The target is an Hpt domain-containing protein from Roseivivax, possibly a single domain of it.

Target sequence: MAPISMLAPQEPARLDIEILSDLYGDMGPSAAEEAVCRAMEELALRLAEAERAFRGDDWLELGNGLRRVTAIARQIGMVGLVRVARDCRACLEAGDSVALAATLARLLRTGEKSLLALWDRPGLLP

Starting nanobody, numbered sequentially along the chain: QVQLVEYGGGSVQAGGYLRLSCVASGSIPPTASMGWYRQAPGKERELVASITFINTTNYADSVKGRFTISRDNAKNTVYLQMNSLKPEDTAVYYCAARSFSPSRTTYWGQGTQVTVSS

Every structure and every effect on binding described here comes from computation, with nothing measured.

What does T31N do? In the binder's CDR1, T31 hydrogen-bonds to target E41 and rests against A44 and L45.

Result: Predicted binding is much weaker than for the starting design, our reference. The binder cannot be placed reliably. Asparagine can hydrogen-bond but lacks threonine's methyl group, which probably suits those nonpolar neighbors.

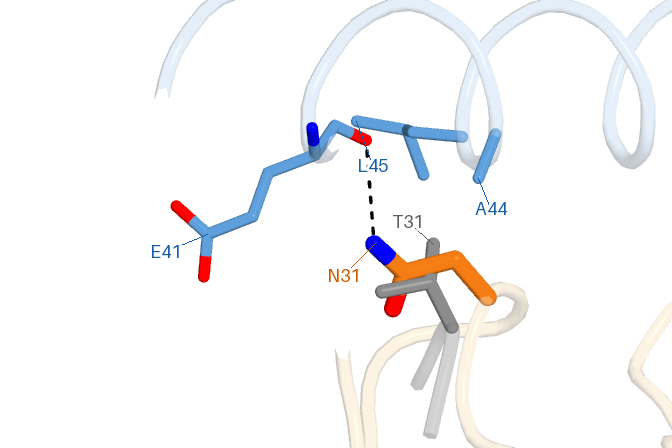
T31N beside target E41, A44 and L45, with the old side chain gray, the new one orange and target residues blue. These views use one predicted model apiece and draw its polar contacts as dashes; the text follows the consensus of the predictions, so the two can differ.

How does S99L fare in CDR3, where the serine only grazes target E41 and W119?

Result: The substitution is computed to be unfavorable, and the pose is uncertain. Serine's faint contacts do not explain why.

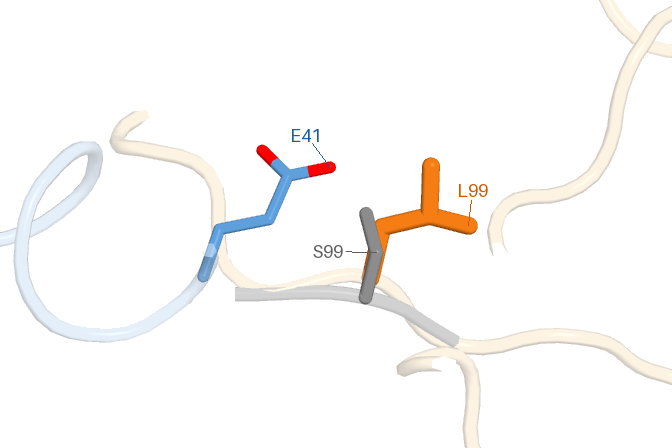
S99L with target E41.

What about F100I? This CDR3 phenylalanine lies against target M40, E41, L115 and W119, while its backbone hydrogen-bonds to E41.

Result: Predicted affinity falls sharply. No dependable pose emerges, but a short, branched side chain probably cannot cover the same surface as the ring.

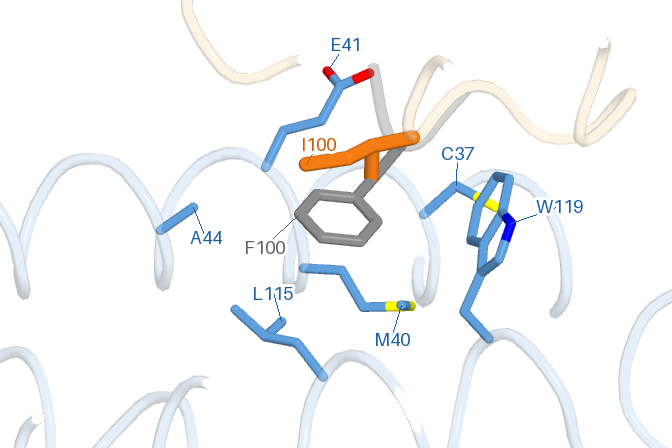
F100I among target M40, E41, L115 and W119.

What happens with F53M in CDR2, where the ring meets target A44, L47 and L115?

Result: It is predicted to destabilize the complex greatly, leaving the binder's placement unclear. Methionine is hydrophobic too, so the flat, rigid shape of phenylalanine may be what matters.

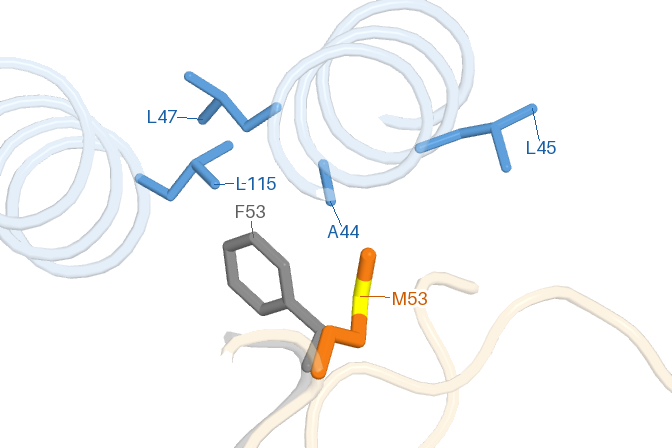
F53M, laid onto the reference pose, with target A44, L47 and L115.

Back at the ring that touches target M40, E41, L115 and W119, what does F100L do?

Result: Predicted binding is far weaker, again with no trustworthy pose. Leucine and isoleucine branch differently yet fare alike, suggesting a need for phenylalanine's size or aromatic face.

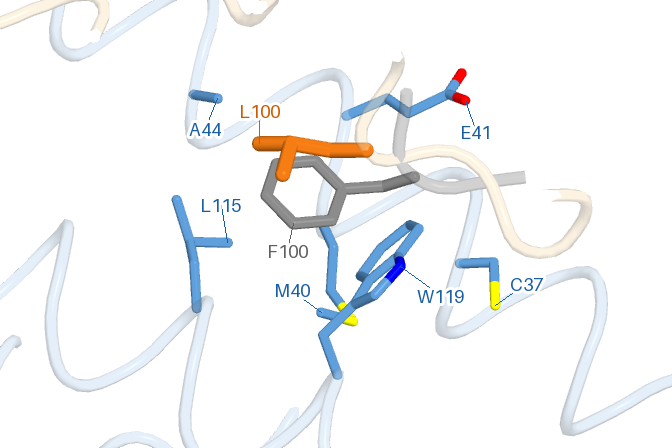
F100L among target M40, E41, L115 and W119.

And F53H, which sets a different ring where phenylalanine contacts target A44, L47 and L115?

Result: Predicted affinity falls, though less than with methionine. The pose is doubtful. Histidine may preserve some of the shape while being too small or polar for this patch.

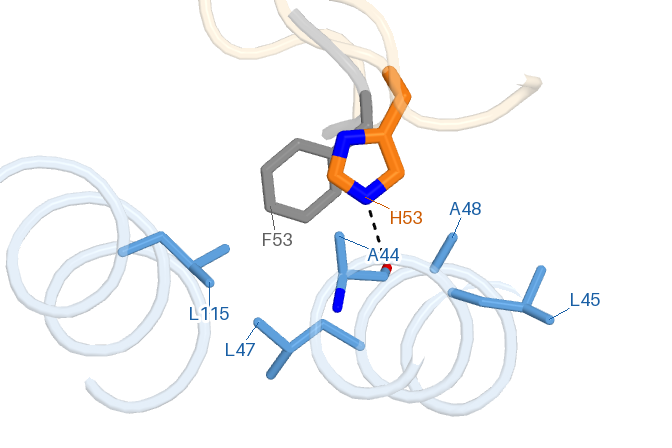
F53H near target A44, L47 and L115.

What comes of F53V/F100K/S101T/R104I? Both phenylalanines occupy the patches just described, and S101 brushes target C37, E41 and W119. Binder R104 leans on W119 and hydrogen-bonds to its backbone.

Result: The combination is computed to be strongly unfavorable and yields no reliable pose. Losing both rings is a plausible cause, but the substitutions cannot be judged separately.

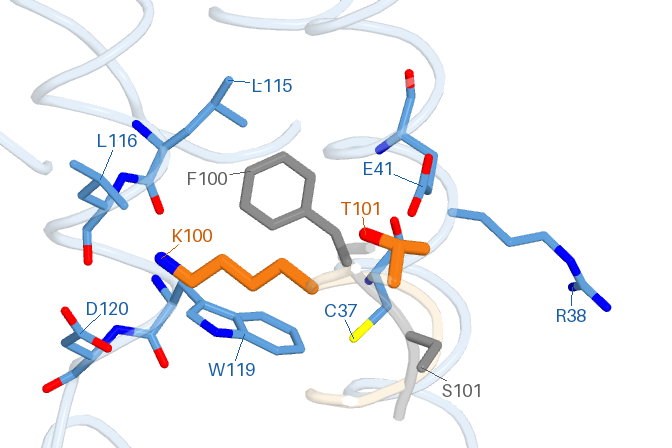
F100K and S101T, laid onto the reference pose, near target C37, E41 and W119.

What does A32L do at a CDR1 position with no consistent target contact?

Result: Predicted affinity rises sharply, and this design becomes the reference. L32 reaches target L115, L116 and W119, probably covering hydrophobic surface that alanine is too short to touch. In CDR3, R98 gains a salt bridge to target D120, the S99 backbone a hydrogen bond to W119, and R104 one to the L118 backbone. Binder T31 loses its packing with A44 and L45, and P102 with E34, so the whole binder may settle differently.

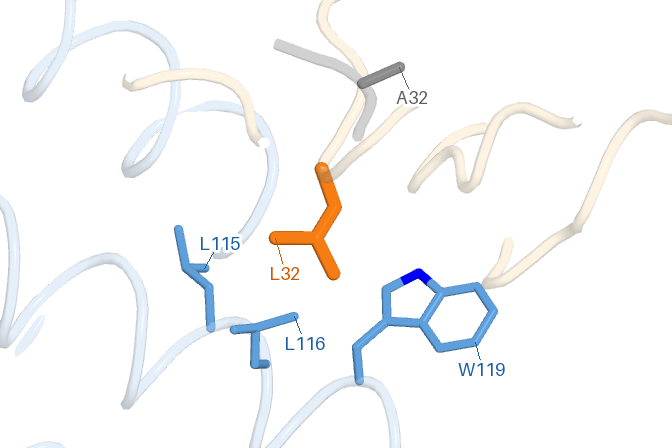
A32L with target L115, L116 and W119, the old binder laid onto the new pose.

With L32 in place, how does R104K fare? The binder's arginine now forms a salt bridge with target E33, hydrogen-bonds to the backbones of L118, W119 and R121, and lies against W119 and L125.

Result: Predicted binding is much weaker, and the pose is unresolved. Lysine keeps the charge but probably cannot reproduce the hydrogen bonds of arginine's broad, flat guanidinium group.

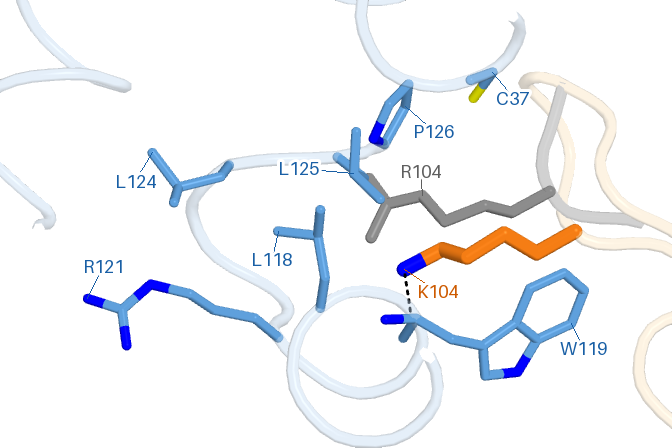
R104K near target L118, W119, R121 and L125.

What follows from R98V, given that this arginine rests on target W119 and pairs with D120?

Result: The substitution is predicted to destabilize the complex severely. No pose can be trusted, but valine has neither the charge for a salt bridge nor, probably, the reach for the tryptophan.

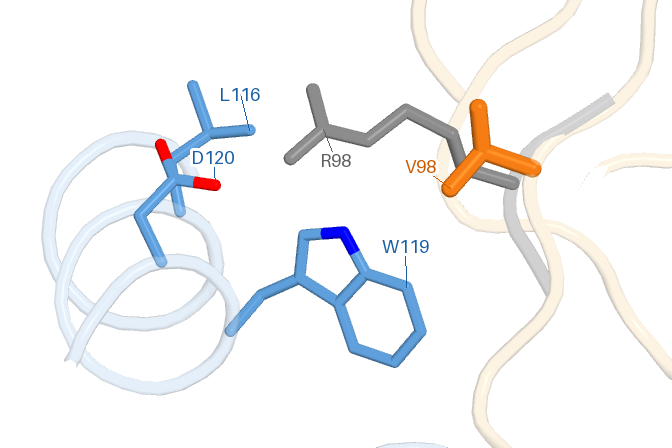
R98V with target L116, W119 and D120.

What if R104Y puts a ring where arginine engages target E33, L125 and the stretch around W119?

Result: Predicted affinity drops steeply, with no settled pose. Considering lysine as well, this site seems to need positive charge and multiple hydrogen-bond donors in a flat group.

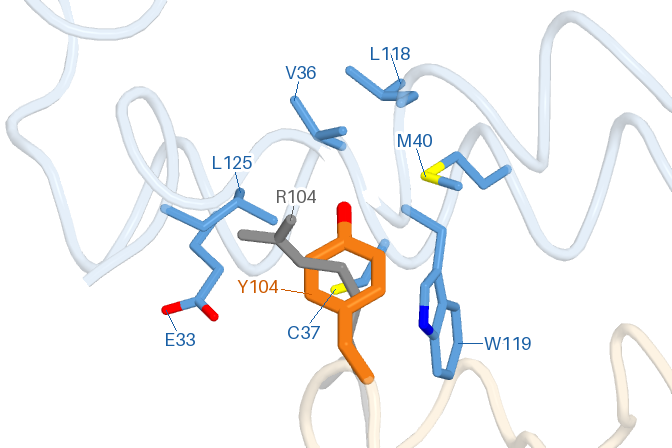
R104Y near target E33, L118, W119 and L125.

How does P30A/L32I/F53V/R98N compare? Binder P30 skims target E41, and L32 touches L115, L116 and W119. F53 contacts A44, L47, E112 and L115, while R98 engages W119 and D120.

Result: Together they are computed to be very unfavorable, and the binder's position is uncertain. Earlier losses at 53 and 98 make those substitutions suspects, though none is isolated here.

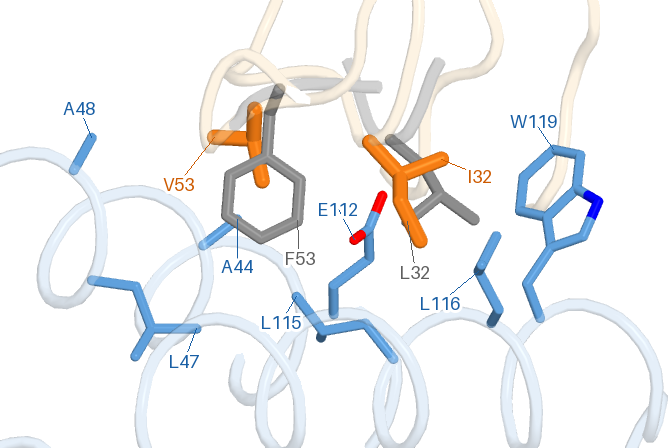
F53V and L32I with target A44, L47, L115, L116 and W119.

What does T56Y do in CDR2, where threonine touches and hydrogen-bonds to target E112?

Result: Predicted binding is weaker. Tyrosine lies against target L108, R109 and E112, and binder R104 picks up M40. However, the hydrogen bond is gone and binder I54 loses contact with E112. A well-placed hydroxyl appears to be worth more here than extra surface.

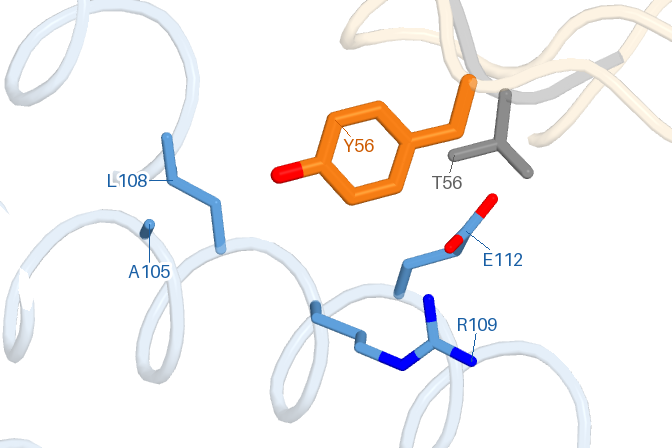
T56Y with target L108, R109 and E112.

What about P29R in CDR1, where proline makes only glancing contact with target E41?

Result: Predicted affinity rises, making this the new reference. R29 settles against E41, and binder R104 gains contact with target M40. No new salt bridge appears, but a long, positive side chain plausibly suits this acidic stretch, and removing proline may free the loop.

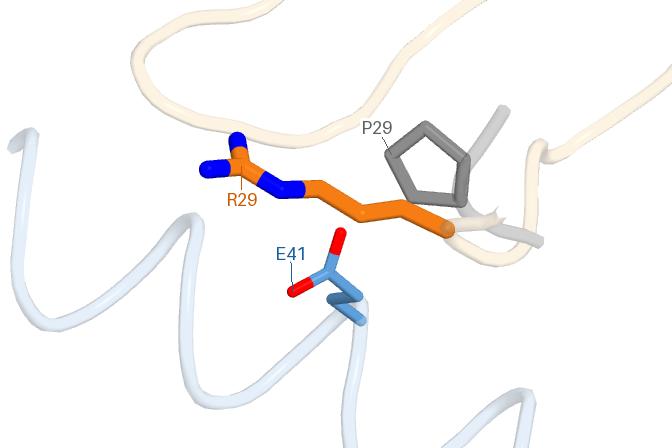
P29R beside target E41.

What does I28Y/P30I/T105R/T106V bring? In the binder, I28 has no persistent target contact, P30 now touches target E41 and L45, and both threonines only brush W119.

Result: The set is predicted to stabilize the complex and becomes the reference. I30 contacts target E41, A44 and L45, and V106 rests on W119, while Y28 only grazes E41 and R105 only grazes W119. Binder R29 gains a backbone hydrogen bond to E41 and a salt bridge to E42, though it nears the like-charged R46. L32 loses contact with L115. Better hydrophobic coverage and the new polar pairings may both contribute, but no single substitution can be credited.

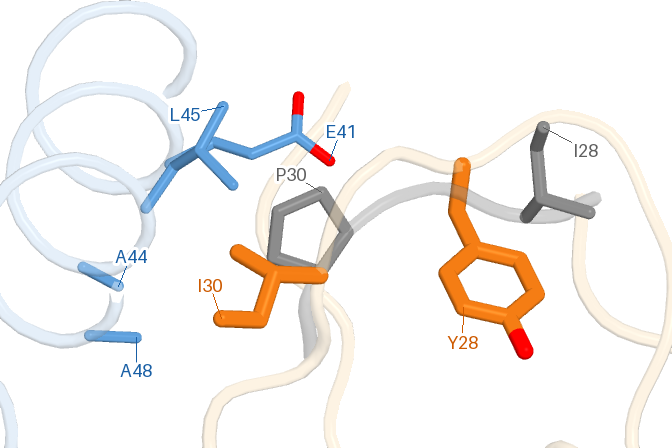
P30I and I28Y near target E41, A44 and L45.

What happens with L32R, where the binder's leucine lies against target L116 and W119?

Result: Predicted binding is far weaker. R32 keeps only W119. Binder P102 gains contact with target C37, but R98 loses both W119 and its salt bridge to D120, and S99 loses its backbone hydrogen bond. A charge on this hydrophobic patch, near another binder arginine, probably unsettles CDR3.

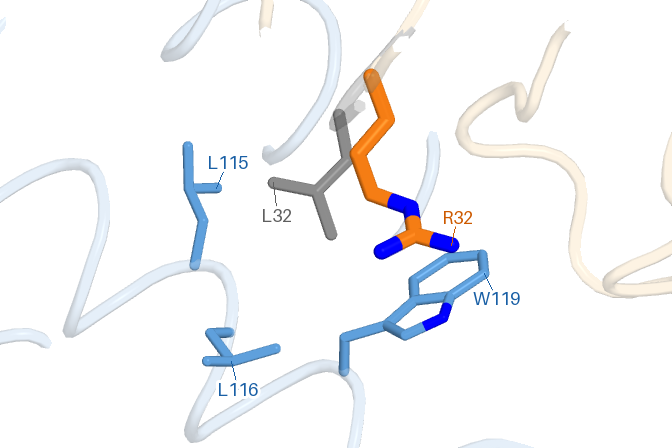
L32R with target L115, L116 and W119.

The best design overall carries I28Y/P29R/P30I/A32L/T105R/T106V. Its predicted binding is much stronger than that of the starting nanobody, and its interface is modelled with confidence.

Final sequence: QVQLVEYGGGSVQAGGYLRLSCVASGSYRITLSMGWYRQAPGKERELVASITFINTTNYADSVKGRFTISRDNAKNTVYLQMNSLKPEDTAVYYCAARSFSPSRRVYWGQGTQVTVSS

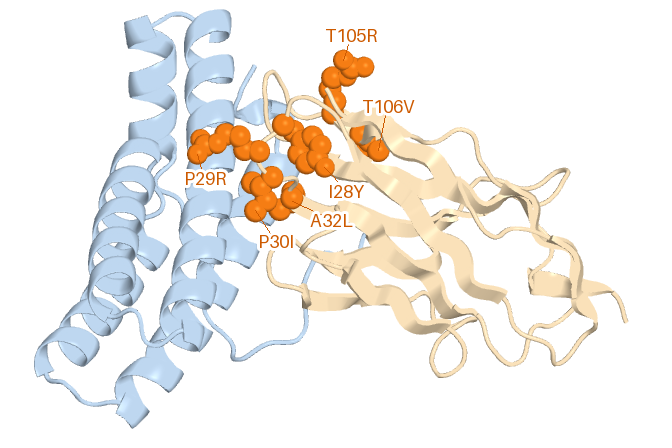
The final complex, with the target pale blue, the binder pale orange and side chains that differ from the start as orange spheres.

What, then, does this target want from a binder? The predictions favor hydrophobic coverage of its helices, with polar contacts around the edges. Binder positions 53 and 100 do best with phenylalanine, facing target A44, L47 and L115 from one side and M40, E41, L115 and W119 from the other. Leucine at 32, against L116 and W119, gives the largest gain from a single substitution. I30 and V106 add nonpolar contact, although they are tested only within a group.

For polar contacts, the predictions favor arginine at binder position 98 for target D120, at 104 for E33 and the L118 backbone, and at 29 for E41 and E42. Target E112 is served by the hydroxyls of binder T52 and T56, with I54 alongside, although only position 56 is tested.

They disfavor replacing either phenylalanine with a smaller or more flexible residue, putting arginine at 32, or enlarging T56 to tyrosine or S99 to leucine. Even seemingly conservative swaps, T31N in the starting design and R104K later, carry large predicted costs.